Designing a minibinder against a Spo0A C-terminal domain protein

The target is the sporulation initiation factor Spo0A C-terminal domain-containing protein from Eubacteriales.

Target sequence: MDAEKYIVTKAMLQLGFTPGYNGFFFLRDAVLTTLRDPETLTLITKLIYAPLAKAYGTTAENIEKSIRKAASAVWNRNGGSEKTIAVLNSEYKYSDARPENRELISLICRFVEQAGETFDTDIRSRV

Starting binder sequence: MTKKERNELINYVAGYVEHKNLDKLGDKKQVKAIGAKKRAELKAAPDEEVAKAFKEAEKELLENA

Predicted complex (target, then binder):
């Protein structure tokens, strides 16, 4: 079992993503890539979309578009909601507008990282 | 179950089935055909069968991560 893949998949399902959109698995794999090497997100087309396109036998443009379409479905359904949901160990309230792909990947990584942290974040801020 | 809810569950299951078969088939046309077959099966099935297929797909999606 791949614990990272499980946690990312769970976070995405809780956010409202489903495998009914091809972009679900592309987004999951993009998040996994970024968790393993955050620098990849700074050059998203070269270091994320292109390798995924090769792995899936498609184009970087299709990877980007598929992720955007999956996110659009989620935010069309949920954007601007007053409702707070649970994503792993965090509370989340949907932004009014869909985040761009880079921001979405970063958001999901943050949920995953927070689920693995100790909850003593005040140590880092140094009193 | 509403018609919209039913269709969402069917799409969930079909999308998972397509992904599950990517490694085995290597041919995108065959993968799409398997997805279309699963959609047709579930569209003809009673709500209980659709809900059961969804719960199984959800469980497998998380267990095979």
């Amino acid at each position: 079992m791949d614990a990272e893949k499980y946690i990312v998949t769970k976070a995405m399902l809780q956010l409202g993503f489903t495998p009914g959109y091809n972009g679900f698995f592309f987004l999951r794999d993009a998040v996994l890539t970024t968790l393993r090497d955050p620098e990849t997100l700074t050059l998203i087309t070269k270091l994320i979309y292109a390798p995924l396109a090769k792995a899936y036998g498609t184009t970087a443009e299709n990877i980007e578009k598929s992720i955007r379409k999956a996110a659009s479905a989620v935010w069309n359904r949920n954007g601007g909601s007053e409702k707070t949901i649970a994503v792993l160990n965090s509370e989340y309230k949907y932004s009014d507008a869909r985040p761009e792909n880079r921001e979405l990947i970063s958001l999901i990584c943050r949920f995953v990282e927070q689920a693995g942290e100790t909850f003593d974040t005040d140590i880092r801020s140094r009193v | 179950m509403t018609k919209k809810e039913r269709n969402e569950l069917i799409n969930y299951v079909a999308g998972y089935v397509e992904h599950k078969n990517l490694d085995k088939l290597g041919d995108k046309k065959q993968v799409k055909a398997i997805g279309a077959k699963k959609r047709a099966e579930l569209k003809a099935a009673p709500d209980e069968e659709v809900a059961k297929a969804f719960k199984e797909a959800e469980k497998e999606l998380l267990e095979n991560a």

All structures and all shifts in binding described here are computed predictions, and none was checked by experiment.

The binder's Leu22, in its first helix, rests against the target's Tyr56. What does Leu22Phe do?

Prediction: The candidate ranks about level with the starting design, which is kept. Phenylalanine also rests on Tyr56, so either hydrophobic side chain seems to serve.

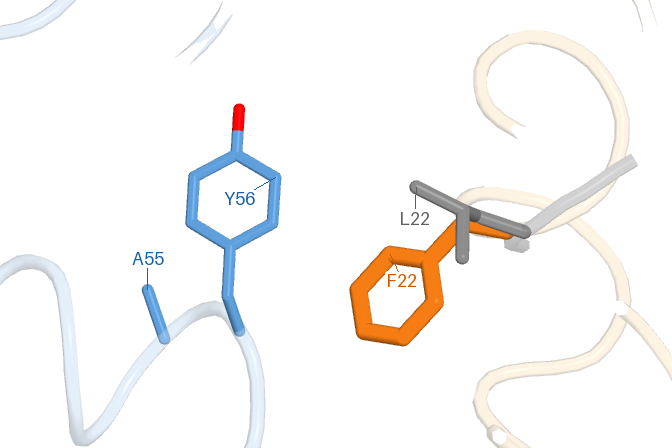
Leu22Phe beside the target's Ala55 and Tyr56, with the old side chain in gray, the new one in orange and target residues in blue. Dashes in these pictures mark polar contacts in a single prediction; the text counts only contacts that most of the models share.

Gly15, in the same binder helix, grazes the target's Pro19 and Phe25, while Leu22 meets its Tyr56. How does Gly15Lys/Leu22Tyr fare?

Prediction: The pair is predicted to weaken binding, and no reliable pose emerges. A long, charged lysine may not fit where glycine lay close to the target, but the tyrosine could also be responsible.

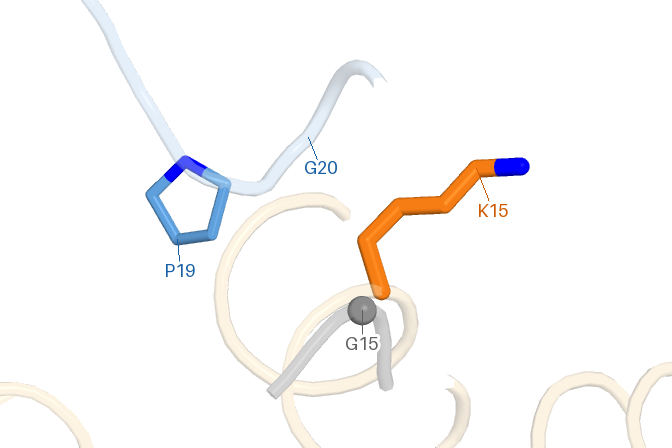
Gly15Lys near the target's Pro19 and Gly20.

The binder's Tyr12, also in the first helix, lies on the target's Leu13, Thr18 and Pro19. What follows when Tyr12Phe removes its hydroxyl?

Prediction: Binding is predicted to strengthen greatly, and this becomes the best design so far. The ring keeps the same partners, and the binder's Tyr16 actually loses its packing on Pro19, so the contacts do not explain the gain. One possibility is that this largely nonpolar patch accommodates a bare ring more easily than a hydroxyl that needs a hydrogen-bond partner.

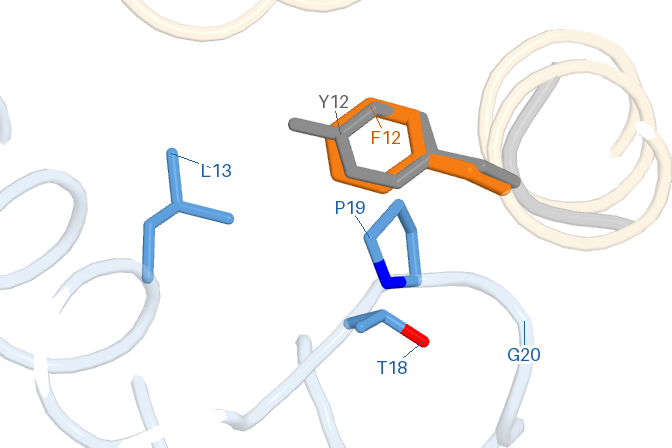
Tyr12Phe with the target's Leu13, Thr18, Pro19 and Gly20.

Ala65, the binder's last residue, tucks against the target's Lys5 and Tyr6. How does the longer side chain of Ala65Met compare?

Prediction: It ranks lower. Methionine leaves Lys5 and Tyr6 for the target's Phe25, which suggests that it does not settle where alanine did and that the new contact is a poor exchange.

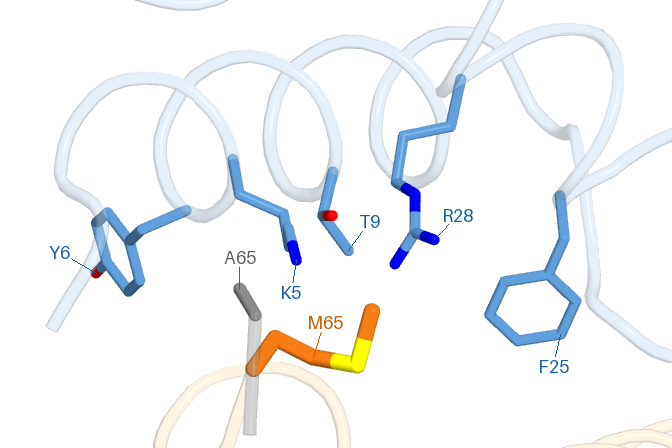
Ala65Met among the target's Lys5, Tyr6, Thr9, Phe25 and Arg28.

Leu62, in the binder's third helix, nestles among the target's Tyr6, Thr9, Lys10 and Leu13. What is the effect of Leu62Phe?

Prediction: The change is predicted to weaken binding. Phenylalanine touches the same residues, so no lost contact accounts for this. A broad, rigid ring may match this stretch of target helix less well than leucine does.

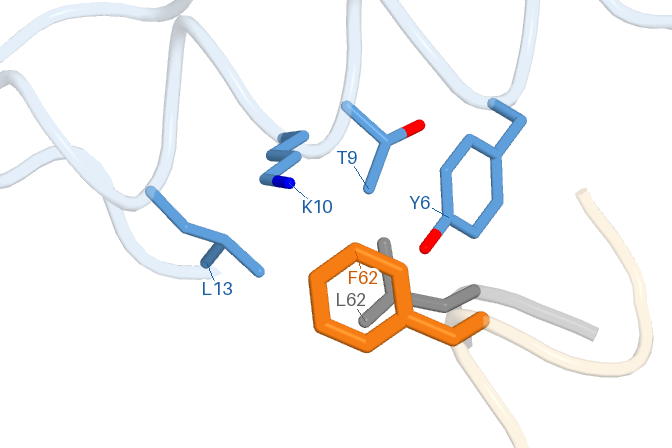
Leu62Phe against the target's Tyr6, Thr9, Lys10 and Leu13.

The binder's Asn11, in the first helix, only brushes the target's Gly20. What happens with Asn11Phe?

Prediction: This candidate ranks higher and is carried forward. The ring spreads over the target's Thr18, Gly20 and Tyr21, while the binder's Phe12 gives up Thr18. Covering more of this target loop probably outweighs that loss.

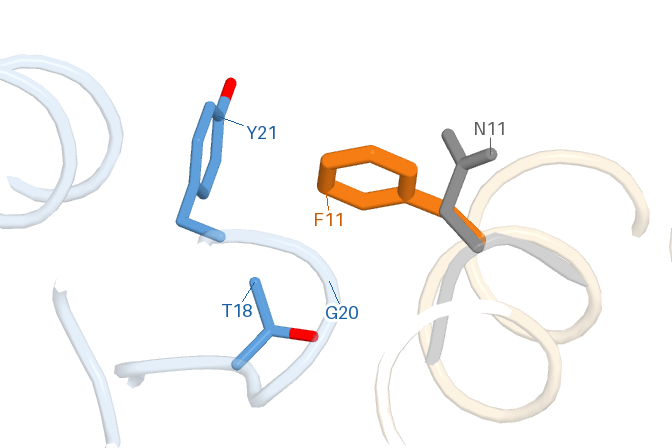
Asn11Phe beside the target's Thr18, Gly20 and Tyr21.

Further along that binder helix, Lys20 and Asp23 make no lasting contact, and Leu22 sits on the target's Tyr56. Where does Lys20Ala/Leu22Phe/Asp23Gln rank?

Prediction: It ranks higher, and all three changes enter the best design so far. Phe22 stays on Tyr56, Gln23 just reaches it, and Ala20 remains clear of the target. Leu22Phe alone made little difference earlier, so replacing the charged residues may matter, but no single change can be credited.

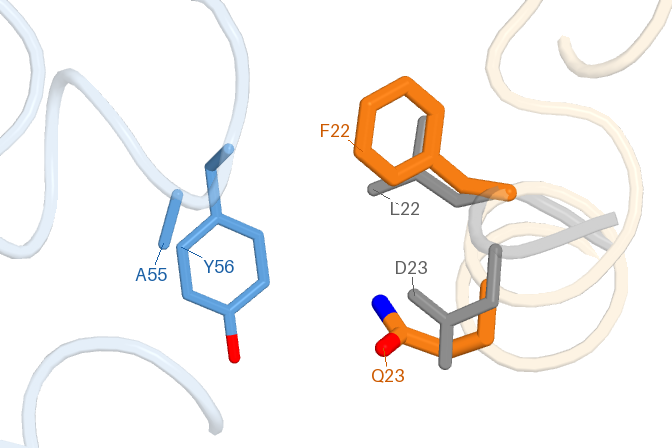
Leu22Phe and Asp23Gln near the target's Ala55 and Tyr56.

The binder's Phe12 now lies on the target's Leu13 and Pro19, His19 on its Phe25 and Tyr56, and Ala65 on its Lys5. What comes of Phe12Lys/His19Ala/Ala65Ile?

Prediction: Predicted binding weakens sharply, and the binder shifts position. Lys12 finds no stable partner, Ala19 only skims the target's Thr9, Leu13 and Pro19, and Ile65 meets its Lys5, Tyr6 and Thr9. The binder's Phe22 leaves Tyr56, and its Phe11 trades Gly20 and Tyr21 for Arg77. Its Tyr16 picks up Leu13 and its Glu18 hydrogen-bonds to Thr18, but these new contacts apparently cannot replace the original arrangement.

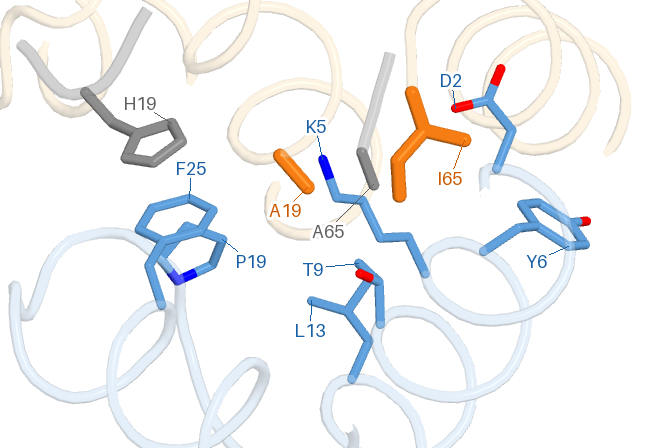
Ala65Ile and His19Ala with target residues including Lys5, Tyr6, Thr9, Leu13, Pro19 and Phe25.

The binder's His19 spans the target's Phe25 and Tyr56. What does His19Ala do by itself?

Prediction: The candidate ranks far lower. Alanine still touches Phe25 but no longer reaches Tyr56, and the binder's Phe22 loses Tyr56 too. The histidine ring therefore seems both to bridge the target's aromatic side chains and to help hold its neighbour in place.

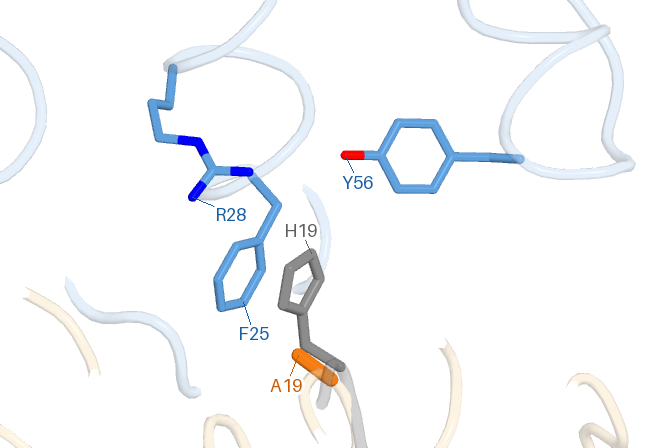
His19Ala with the target's Phe25, Arg28 and Tyr56.

The binder's Phe12 covers the target's Leu13 and Pro19, Tyr16 lightly touches its Pro19 and Phe25, and Leu62 sits among its Tyr6, Thr9, Lys10 and Leu13. How does Phe12His/Tyr16Lys/Leu62Ile perform?

Prediction: It is predicted to weaken binding greatly, with no dependable pose. Bringing more polar groups to the nonpolar surface around Pro19 is a plausible cause, though the isoleucine may contribute.

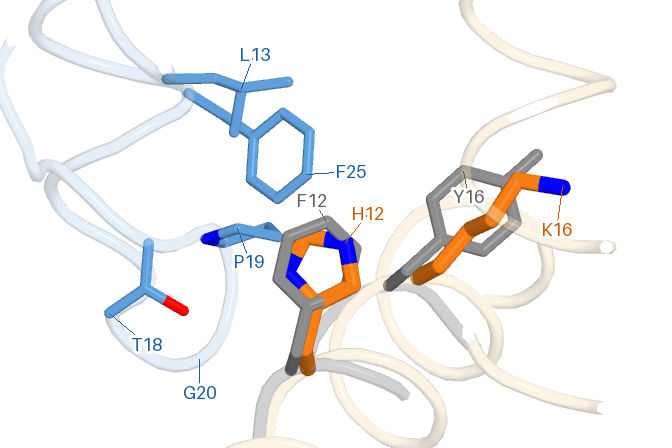
Phe12His and Tyr16Lys, overlaid on the earlier design's pose, with the target's Leu13, Thr18, Pro19, Gly20 and Phe25.

With the binder's Phe12 on the target's Leu13 and Pro19, and His19 on its Phe25 and Tyr56, what does Phe12Lys/His19Ala give?

Prediction: The pair ranks far lower and cannot be placed with confidence. His19Ala was already very costly alone, so the lysine's share is uncertain, although a charge seems ill suited to Leu13 and Pro19.

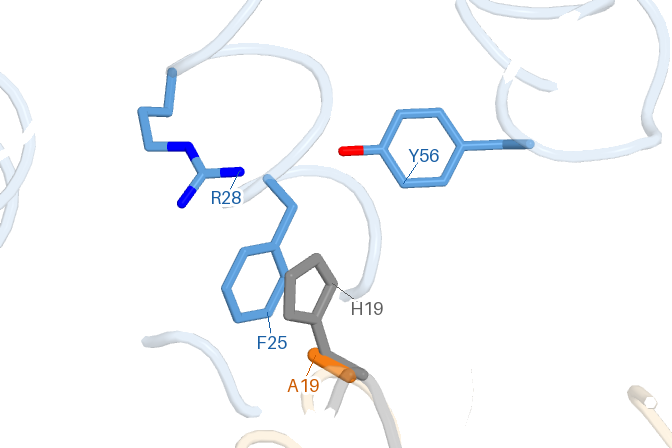
His19Ala, overlaid on the earlier design's pose, with the target's Phe25, Arg28 and Tyr56.

Near the binder's end, Leu62 contacts the target's Tyr6, Thr9, Lys10 and Leu13, and Ala65 contacts its Lys5. What about Leu62Met/Ala65Ser?

Prediction: The ranking is essentially unchanged, and the pair is not kept. Met62 loses Leu13 but holds the other partners. Ser65 stays on Lys5, hydrogen-bonds to Thr9 and forms a backbone-to-backbone hydrogen bond with the target's Asp2. The polar gains may offset the lost packing, or both may matter little.

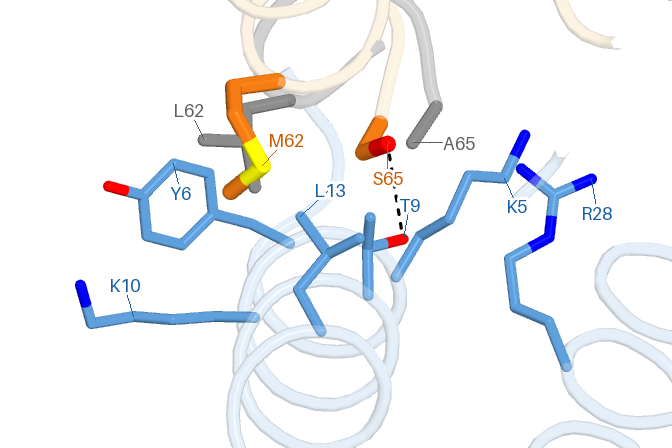
Leu62Met and Ala65Ser with the target's Lys5, Tyr6, Thr9, Lys10, Leu13 and Arg28.

The binder's Phe22 leans on the target's Tyr56. How does the smaller hydrophobic residue of Phe22Val do there?

Prediction: Binding is predicted to weaken. Valine makes no persistent contact, and the binder's His19 also loses Tyr56. Valine is probably too short, and positions 19 and 22 again appear to support each other.

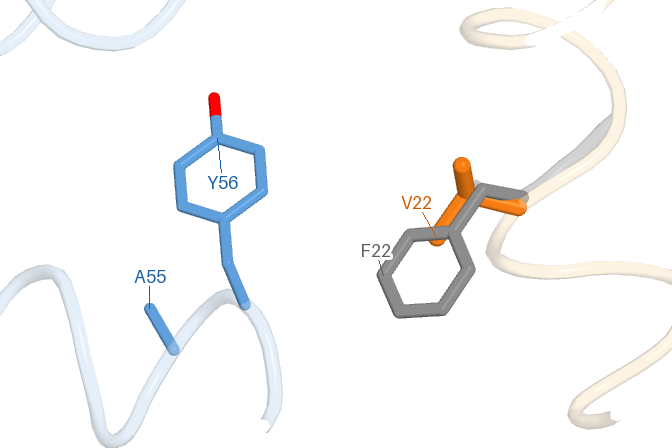
Phe22Val near the target's Ala55 and Tyr56.

Leu61, in the binder's third helix, is surrounded by the target's Thr9, Leu13, Pro19, Phe24 and Phe25, while Phe22 meets its Tyr56. What results from Phe22Ile/Leu61Ile?

Prediction: This candidate ranks lower. Ile22 has no firm hold on the target, and Ile61 retains only Pro19. Isoleucine is as large as leucine but branches nearer the backbone, so it may lack the reach at both sites. Their separate costs are unknown.

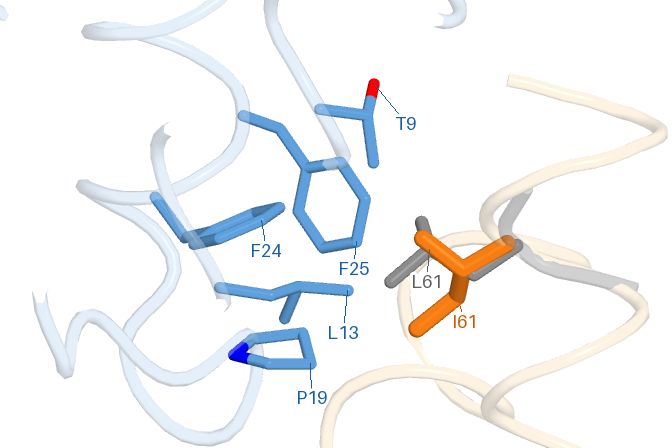
Leu61Ile with the target's Thr9, Leu13, Pro19, Phe24 and Phe25.

The binder's Phe11 covers the target's Thr18, Gly20 and Tyr21, Gly15 skims its Pro19, Gly20 and Phe25, and Ala65 touches its Lys5. How does Phe11Asn/Gly15Ala/Ala65Leu compare?

Prediction: It ranks far lower, and no trustworthy pose is found. Added bulk at 15 or 65 could crowd the target, and the ring at 11 is gone, but these effects cannot be separated.

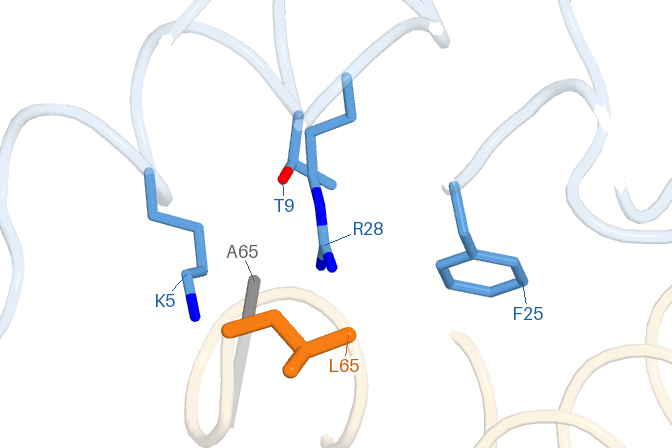
Ala65Leu, overlaid on the earlier design's pose, with the target's Lys5, Thr9, Phe25 and Arg28.

Val31, in the binder's second helix, makes no regular contact with the target, whereas Phe11 lies across its Thr18, Gly20 and Tyr21. What does Phe11Asn/Val31Ala do?

Prediction: The pair is predicted to strengthen binding and becomes the best design so far. Asn11 only brushes the target's Pro19 and Gly20, Ala31 stays off the interface, and the binder's Tyr16 settles back onto Pro19. The contacts offer little explanation, since phenylalanine at 11 helped earlier. Ala31 might alter how the binder's own helices pack, but its effect is not isolated. The ring at 11 is evidently dispensable here.

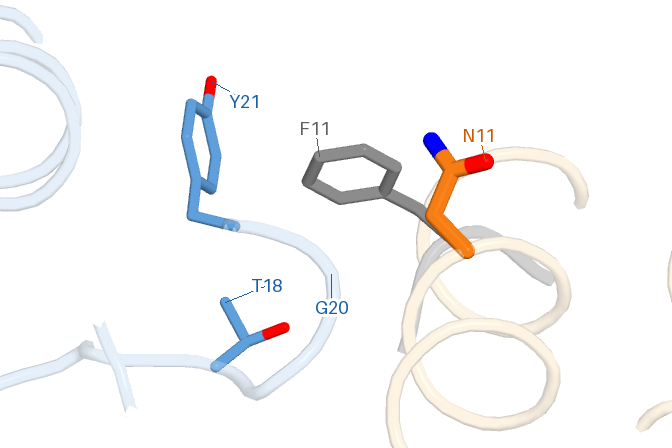
Phe11Asn beside the target's Thr18, Gly20 and Tyr21.

The binder's Phe22 still rests on the target's Tyr56. What happens when Phe22Asn puts an amide there?

Prediction: The candidate ranks lower. Asparagine keeps no consistent contact with the target. Together with valine and isoleucine, it suggests that this position needs the nonpolar reach that leucine and phenylalanine provide.

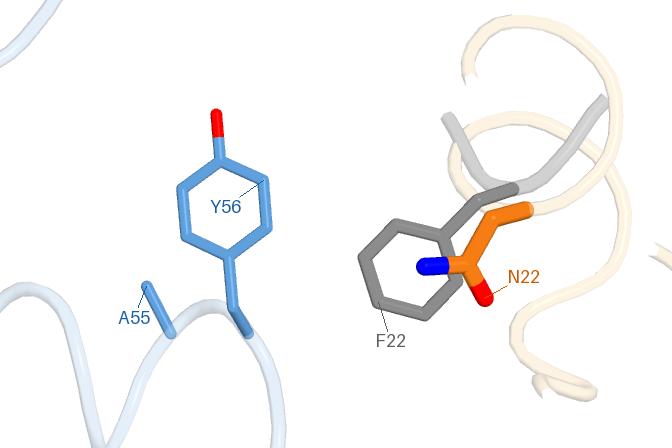
Phe22Asn near the target's Ala55 and Tyr56.

The binder's Phe12 sits on the target's Leu13, Thr18 and Pro19, Gln23 grazes its Tyr56, and Leu61 fills the space among its Thr9, Leu13, Pro19, Phe24 and Phe25. Where does Phe12Lys/Gln23Leu/Leu61Met land?

Prediction: Predicted binding weakens greatly, and the pose is uncertain. Every candidate with lysine at 12 ranks far lower, making it a suspect, though it never appears alone.

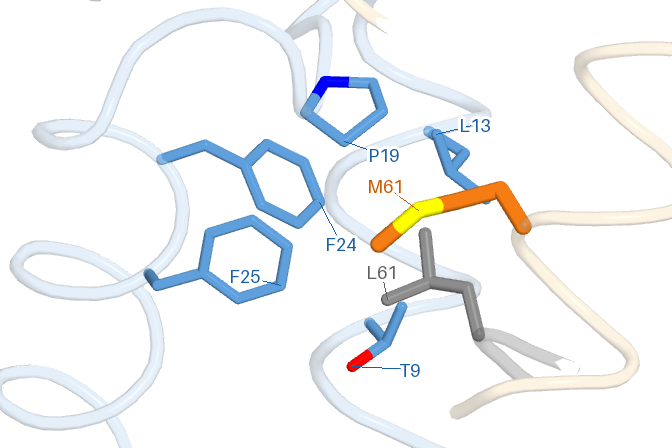
Leu61Met with the target's Thr9, Leu13, Pro19, Phe24 and Phe25.

The binder's Asn11 brushes the target's Pro19 and Gly20, Phe12 lies on its Leu13, Thr18 and Pro19, and Leu62 on its Tyr6, Thr9, Lys10 and Leu13. What is the effect of Asn11Leu/Phe12His/Leu62Lys?

Prediction: It ranks far lower, without a convincing pose. Both hydrophobic residues on Leu13 become polar, and Lys62 could be repelled by Lys10, though no one change can be singled out.

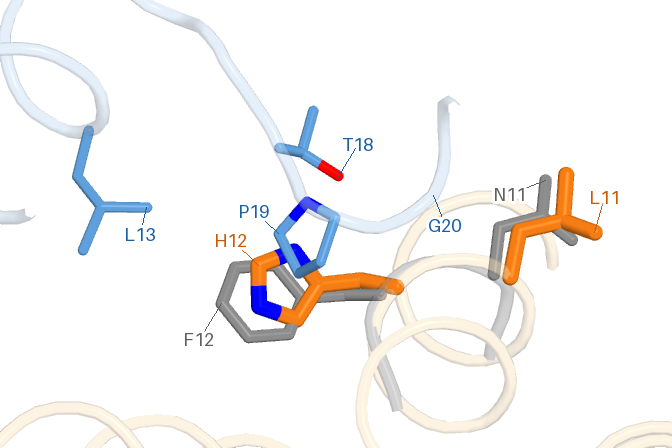
Phe12His and Asn11Leu, overlaid on the earlier design's pose, with the target's Leu13, Thr18, Pro19 and Gly20.

The best design overall carries Tyr12Phe/Lys20Ala/Leu22Phe/Asp23Gln/Val31Ala, with position 11 back to asparagine. It ranks far higher than the starting design, and its interface is modelled with confidence.

Final binder sequence: MTKKERNELINFVAGYVEHANFQKLGDKKQAKAIGAKKRAELKAAPDEEVAKAFKEAEKELLENA

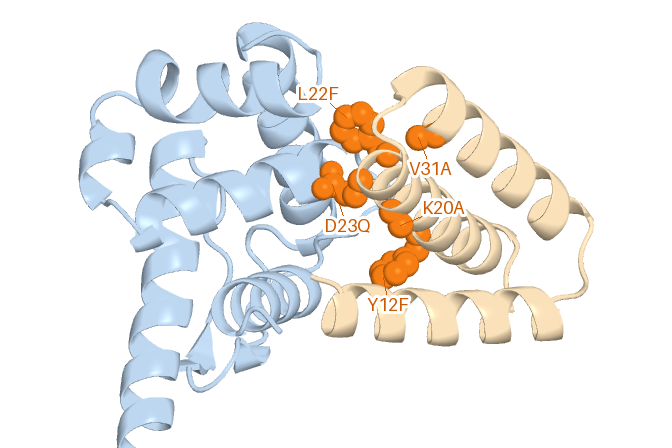
The final complex, with the target in pale blue, the binder in pale orange and side chains that differ from the start as orange spheres.

The predictions favor a binder that covers the target's nonpolar surface around Leu13, Pro19 and Phe25 and extends to Tyr56. In the binder's first helix, that means phenylalanine at 12 on Leu13, Thr18 and Pro19, histidine at 19 bridging Phe25 and Tyr56, and phenylalanine or leucine at 22 on Tyr56. In the third helix, they favor leucine at 61, reaching toward Phe24 and Phe25, and leucine at 62 along Tyr6, Thr9, Lys10 and Leu13, followed by a small residue at 65 near Lys5. The binder's Tyr16 on Pro19 and a hydrogen bond from its Lys28 to the backbone of the target's Gly57 complete the modelled interface.

The predictions disfavor restoring the hydroxyl at 12, trimming 19 to alanine, and placing valine or asparagine at 22, phenylalanine at 62 or methionine at 65. Lysine or histidine at 12, anything larger than glycine at 15, and isoleucine at 22 or 61 also look best avoided, although that evidence comes only from combined changes.